User: The target is a DUF4920 domain-containing protein from a Bacteroidota bacterium.

Target: MKKILILFAALAAFTACEKKLPSTGTFGDQSVTADAATPIAEFMATATEAEKTGKVTGTITKVCQSKGCWFNLDLGSDKYVRIITKDHSFSIPKDASGKTAIAQGVLRTKTTDVERLKHLAEDEGKSKEDIAKITEPKVEYEFEATGVIIK

Starting nanobody, numbered sequentially: QVQLVESGGGLVQAGGSLRLSCAASGLTFSIVIMGWFRQAPGKEREFVAAITSDGTAYYADSVKGRFTISRDNSKNTQYLQMNSLKPEDTAVYYCAAISLELRPPPTFQIYWGQGTQVTVSS

Predicted starting complex, target first:
């Protein structure tokens, strides 16, 4: 009887040590609220400034399986926007794929115009043929979230 | 490398309907979002509607229930059906398309049409 009770206690302690993190809740800045969030597609369509602060919502398609410090919001057709946690200061649940997220943060964009891109390509030793193919500006982006709600 | 051509604008009486079209040409394979913005004289350009390539639509509160956005991916064309038009819907309507490249560093590009006038008279 004592030996069986010890085995059950050890088993229970073992399973308690392997508890899953909560799959829903508020992560990072606890003051974030779910109201007045903009769908990620609409937010990206209005991002014409170098920086845009906002609250976005969408469906999570993937979460970083290492530290949980980034996740993807769905744009359909295997497209997405990557959301990163500010300074890697908090994590979201690694099993949050398929759930709805609301993320408060800042989109930062950097535009390199055609003239600058051609200049950089010349400096890199690209051919005149390759340089002539540069016809559109390049826009890079990063969305850093300070707080995330997962439902 | 993406060109947008709007059509379907015009003059209509209040309560009427219009259907706007926007056709995209060029390197269209990376377009993930198409949409409409509008600008009335003396006002900032405002969001009207957007649609993703899988057909999910988003609307400004001022047009919900009256406007319907759709797209035909085989023609790279989007449509805005505008019903129950009001004088405050009077504006130049701009087609927009968003191209997204997801390889690091991720980039996006916004393309704009030249605009089409919609005038709603009382």
């Amino acid at each position: 009887m004592k030996k069986i009770l010890i085995l059950f206690a050890a088993l229970a302690a073992f399973t308690a040590c392997e508890k899953k993190l909560p799959s829903t809740g508020t992560f990072g800045d606890q003051s974030v609220t779910a109201d007045a969030a903009t769908p990620i597609a609409e937010f990206m369509a209005t991002a014409t400034e170098a920086e845009k602060t906002g609250k976005v919502t969408g469906t999570i398609t993937k979460v970083c399986q290492s530290k949980g410090c980034w996740f993807n919001l769905d744009l359909g057709s295997d497209k997405y926007v990557r959301i990163i946690t500010k300074d890697h200061s908090f994590s979201i649940p690694k099993d949050a794929s398929g759930k709805t997220a609301i993320a408060q943060g800042v989109l930062r964009t950097k535009t390199t115009d055609v003239e600058r891109l051609k200049h950089l390509a010349e400096d890199e030793g690209k051919s005149k043929e390759d340089i002539a193919k540069i016809t559109e500006p390049k826009v890079e982006y990063e969305f850093e979230a300070t707080g995330v709600i997962i439902k | 490398q993406v060109q947008l051509v709007e059509s379907g604008g015009g003059l209509v009486q209040a309560g009427g309907s219009l259907r706007l079209s926007c056709a995209a040409s060029g390197l269209t394979f990376s377009i993930v979002i198409m949409g409409w913005f509008r600008q009335a004289p003396g006002k900032e350009r405002e969001f009207v509607a957007a649609i993703t390539s899988d057909g999910t639509a988003y609307y400004a509160d001022s047009v919900k229930g009256r406007f319907t956005i759709s797209r035909d991916n085989s023609k790279n064309t989007q449509y805005l059906q505008m019903n129950s038009l009001k004088p405050e819907d009077t504006a130049v309507y701009y087609c927009a398309a968003i191209s997204l490249e997801l390889r690091p560093p991720p980039t996006f590009q916004i393309y704009w049409g030249q605009g089409t006038q919609v005038t709603v008279s009382s």

Expert: All structures and outcomes here are computed predictions, with no binding measured.

User: How does the binder edit pair T107V/F108Y affect the bound state?

Expert: It is predicted to be destabilised, so the starting nanobody remains the current lead. In CDR3, T107 lies against target K138, V139 and E140, while F108 nestles among target M44, T109, V139 and Y141 and hydrogen-bonds backbone to backbone with V139. The variant has no reliable pose. An added hydroxyl may suit that largely nonpolar site poorly, but either edit could be responsible.

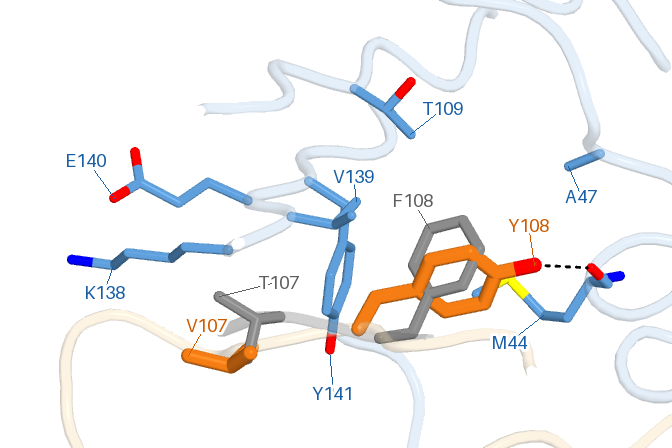
T107V/F108Y near target M44, V139 and Y141, with old side chains gray, new ones orange and target residues blue. Dashes in these pictures mark polar contacts in a single prediction; a bond that most other predictions lack is treated as absent in the text.

User: Does Y58F/R103S reduce affinity?

Expert: Yes, predicted affinity decreases. Binder Y58, in CDR2, rests on target P39 and A41, while binder R103 has no consistent partner. This design cannot be placed confidently, and the old contacts leave the loss unexplained.

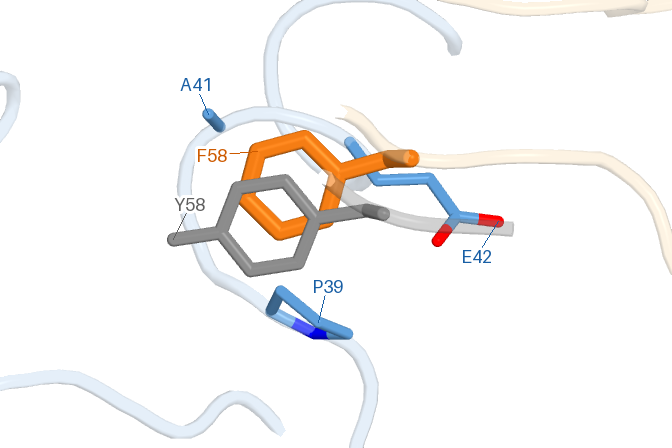
Y58F beside target P39, A41 and E42.

User: What is the expected effect of T52Y/Q109S?

Expert: It is expected to diminish binding. Binder T52 grazes target A41 and L75, and binder Q109 grazes target E136, P137 and V139. Tyrosine might fit poorly at 52, though the new contacts are uncertain.

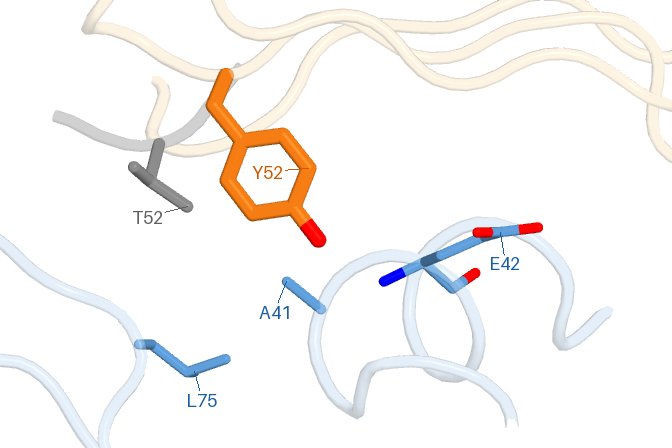
T52Y beside target A41, E42 and L75.

User: What does I33L/P105I/Y111F do to the bound state?

Expert: The modelled complex is destabilised. Binder I33, in CDR1, touches target A41 and L75, while binder P105 and Y111 meet target E140 and E136 respectively. No dependable pose emerges. Losing proline could loosen CDR3, but the edits cannot be separated.

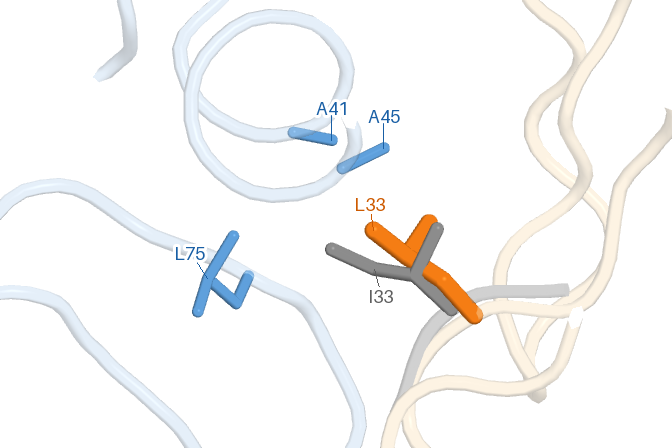
I33L near target A41, A45 and L75.

User: Does Y58H/Y111N lower affinity?

Expert: No, predicted affinity increases, and this design becomes the current lead. Binder H58 keeps target P39 but loses A41. Around target E136, the smaller N111 only brushes it, binder Q109 settles against it, and binder Q1 loses its backbone hydrogen bond. These mostly lighter contacts do not readily explain the gain.

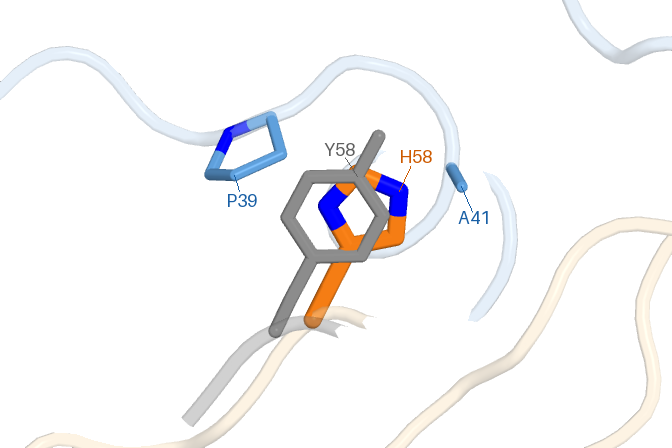
Y58H beside target P39 and A41.

User: What should I expect from L100F/F108Y?

Expert: Weaker binding is expected. Binder L100 touches target L75 and Y141, and binder F108 also leans on Y141. Enlarging both might crowd this hydrophobic patch, although there is no trustworthy pose to confirm it.

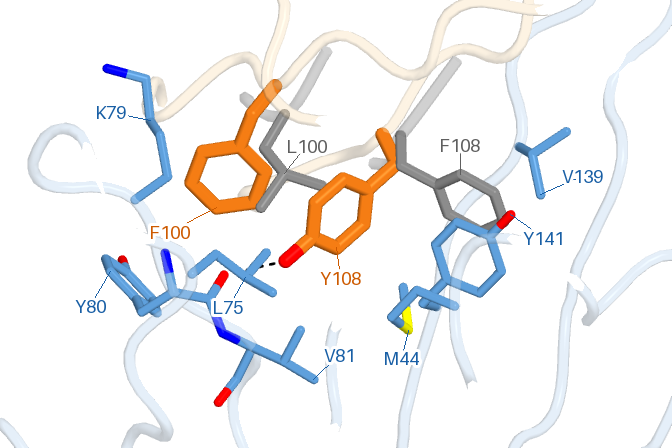
L100F/F108Y among target M44, L75, V139 and Y141.

User: How does the bound state respond to T52W/F108K?

Expert: It is predicted to be strongly destabilised, with no clear placement. Tryptophan adds bulk where binder T52 skims target A41 and L75. Lysine brings a charge to the site lined by target M44, V139 and Y141, where burial would probably be costly. Either could contribute.

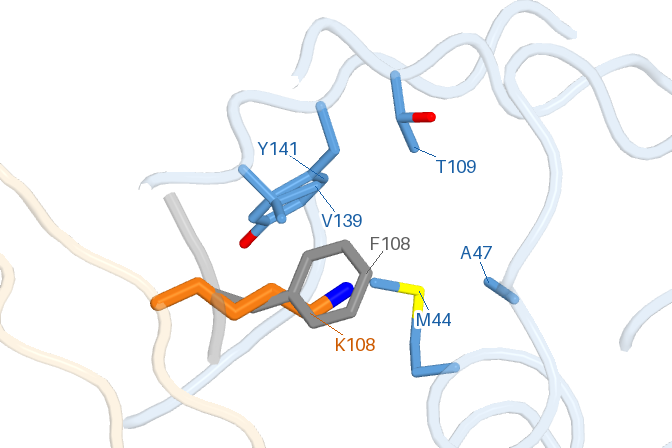
F108K laid onto the earlier design's pose, near target M44, V139 and Y141.

User: Does I98L/P105K/P106D reduce affinity?

Expert: Yes, computed affinity falls sharply. In the current lead, I98 touches target A45, P105 touches target E140, and P106 both rests on target Y141 and hydrogen-bonds with its backbone. The new arrangement is unresolved, but replacing both prolines may cost CDR3 the shape that supports this pairing.

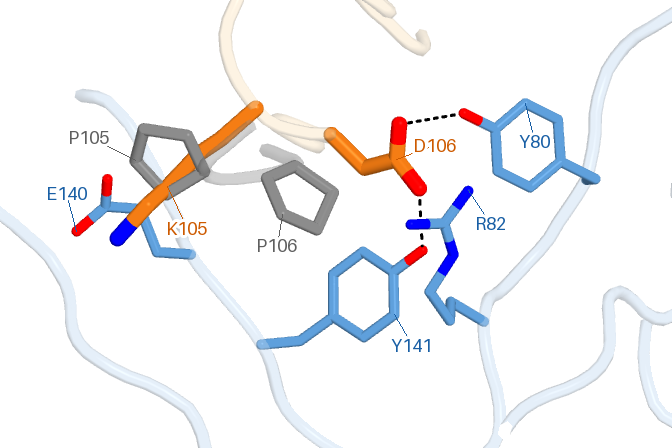
P105K/P106D near target Y80, R82, E140 and Y141.

User: What effect is expected from T52S/S53Y?

Expert: Binding is expected to diminish greatly. Binder S53 hydrogen-bonds to target S77, next to the lightly engaged binder T52. Tyrosine may be too large to keep that bond, and serine at 52 removes a methyl group. Without a reliable pose, the cause stays open.

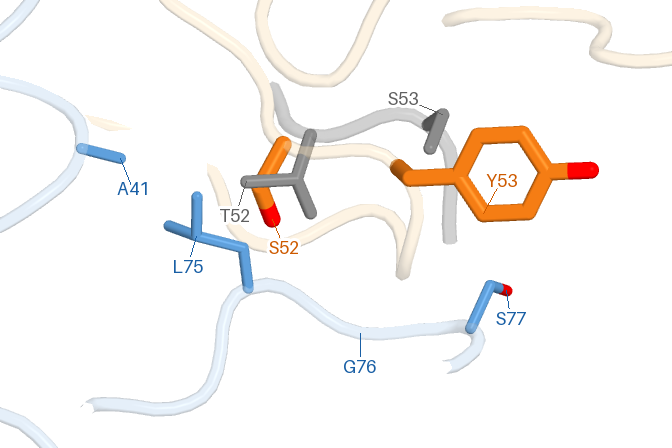
T52S/S53Y beside target A41, L75, G76 and S77.

User: How would you characterise the bound state with H58F/Q109R/I110R?

Expert: It is predicted to be stabilised, making this the current lead. Binder F58 extends from target P39 to A41 and E42. Binder R109 trades contact with target E136 for a hydrogen bond to the P137 backbone. Where binder I110 only skimmed target M44 and A45, R110 hydrogen-bonds to the backbones of M44, A45 and A47 and lies against T48. Arginine plausibly suits the free carbonyls at this helix end, though no edit is isolated and nearby contacts also shift.

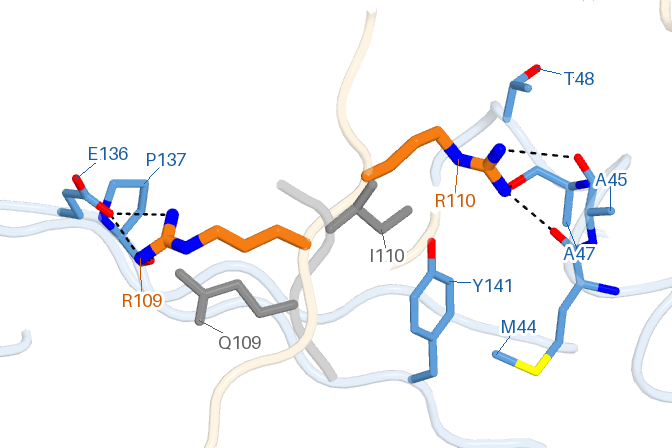
Q109R/I110R with target M44, A45, A47, T48 and P137.

User: Does T52L/D54I weaken affinity?

Expert: Yes, predicted affinity drops steeply. Glancing CDR2 contacts become closer ones, with L52 on target L75 and I54 on target G76, while binder W112 loses target T48. The contacts hardly explain so large a loss. Perhaps this loop needs its polar residues for shape or solvation.

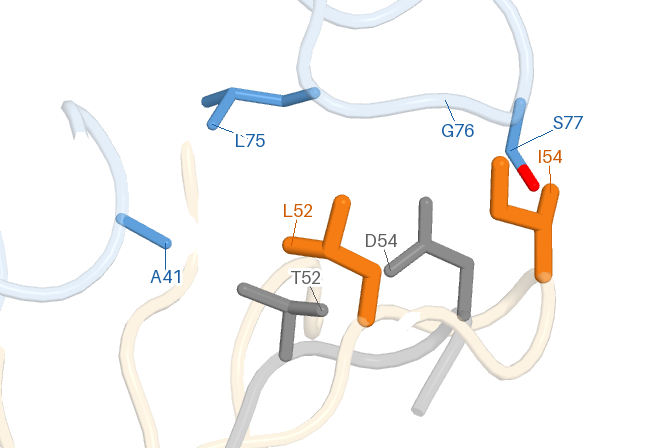
T52L/D54I near target L75, G76 and S77.

User: What is F108M/R110M expected to do?

Expert: It is expected to leave binding about the same, so the current lead stays. Binder M108 keeps the backbone bond to target V139 and touches M44, V139 and Y141. Binder M110 retains target T48 but loses arginine's hydrogen bonds. Those bonds may be dispensable, or new packing, such as binder L100 against target Y141, may compensate.

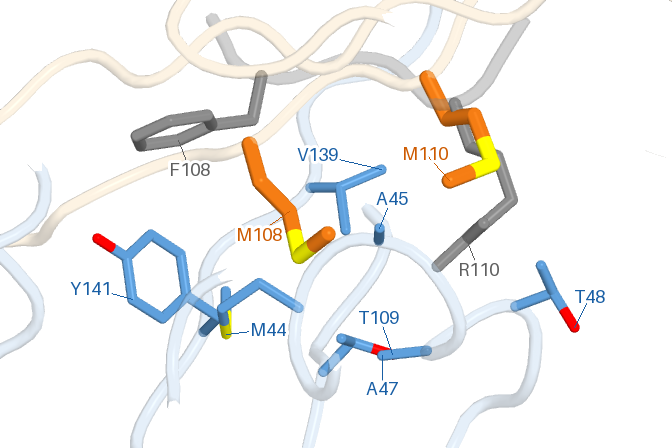
F108M/R110M among target M44, T48, V139 and Y141.

User: How does I98A/F108L affect the bound state?

Expert: The modelled complex is greatly destabilised and its pose uncertain. In the current lead, I98 meets target M44, while F108 meets target Y141 and pairs with the V139 backbone. Shrinking both side chains may leave this hydrophobic patch underfilled.

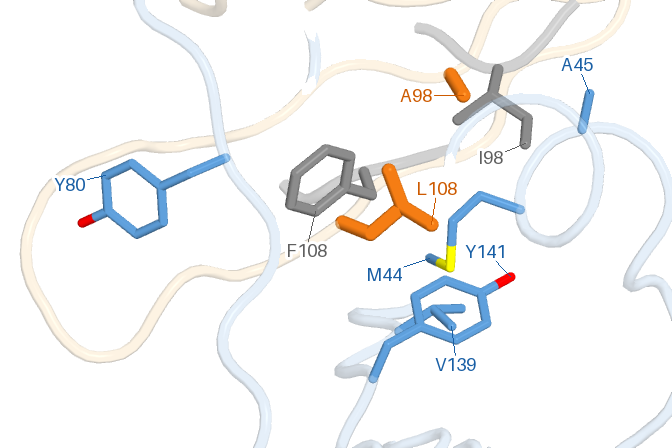
I98A/F108L near target M44, A45, V139 and Y141.

User: Does S53L/T107I reduce affinity?

Expert: No, predicted affinity rises, and this design becomes the current lead. Binder L53 rests against target S77 instead of hydrogen-bonding to it. Binder I107 keeps target K138 and adds E140, perhaps fitting the nonpolar stems of those charged side chains. Either edit could supply the gain.

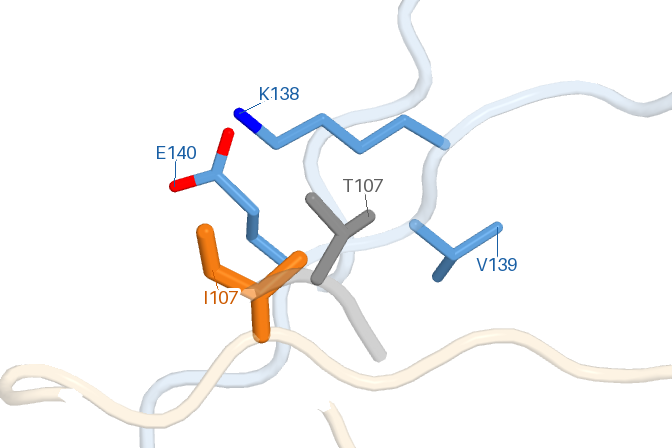
T107I beside target K138, V139 and E140, with the old binder laid onto the new pose.

User: What is the expected effect of I98F/P104F?

Expert: It is expected to diminish binding. Binder F98 keeps target M44 and adds Y141. Binder F104 lies against target R82, where proline only grazed Y80 and R82. The added contacts do not explain the decline, though crowding or an altered loop shape might.

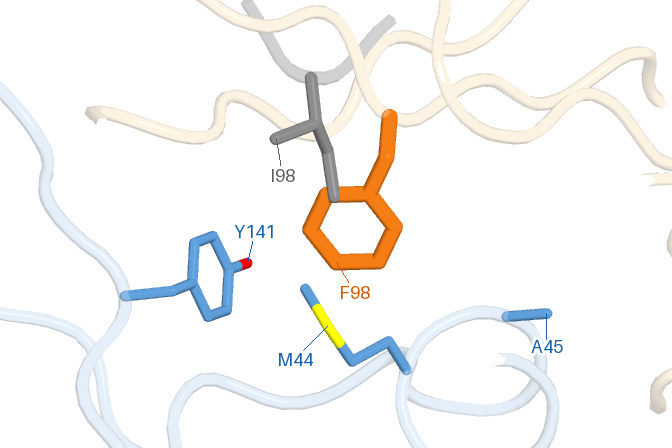
I98F near target M44, A45 and Y141.

User: Which design is best overall?

Expert: The current lead, carrying S53L/Y58F/T107I/Q109R/I110R/Y111N, is predicted to bind far better than the start, with moderate confidence in its interface.

Final sequence: QVQLVESGGGLVQAGGSLRLSCAASGLTFSIVIMGWFRQAPGKEREFVAAITLDGTAFYADSVKGRFTISRDNSKNTQYLQMNSLKPEDTAVYYCAAISLELRPPPIFRRNWGQGTQVTVSS

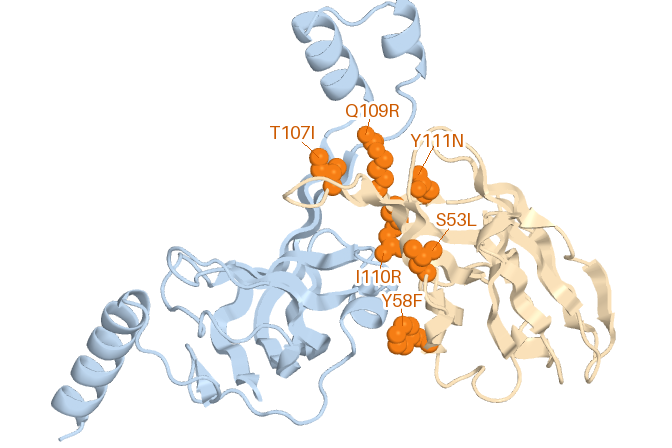
The whole final complex, with the target pale blue, the binder pale orange and side chains that differ from the start as orange spheres.

User: What does this target want from a binder?

Expert: The predictions favour a CDR3 that follows target residues 136 to 141, pairing the backbone of binder 108 with target V139. A large nonpolar side chain at 108, phenylalanine or possibly methionine, covers target M44 and Y141, with binder I98 also on M44.

Around that core, they favour hydrophobic packing by binder F58 on target P39, A41 and E42, binder L53 on target S77, and binder I107 on target K138 and E140. Hydrogen-bond donors at binder 109, 110 and 111 reach the target's P137 backbone, the helix end around A45, and E136 respectively, although methionine at 110 is tolerated alongside M108.

The predictions disfavour designs that replace binder T52, I98 or the CDR3 prolines, or put tyrosine, lysine or leucine at 108. All these edits come in combinations, so each single-position preference is an inference, and extra contact alone does not ensure better predicted binding.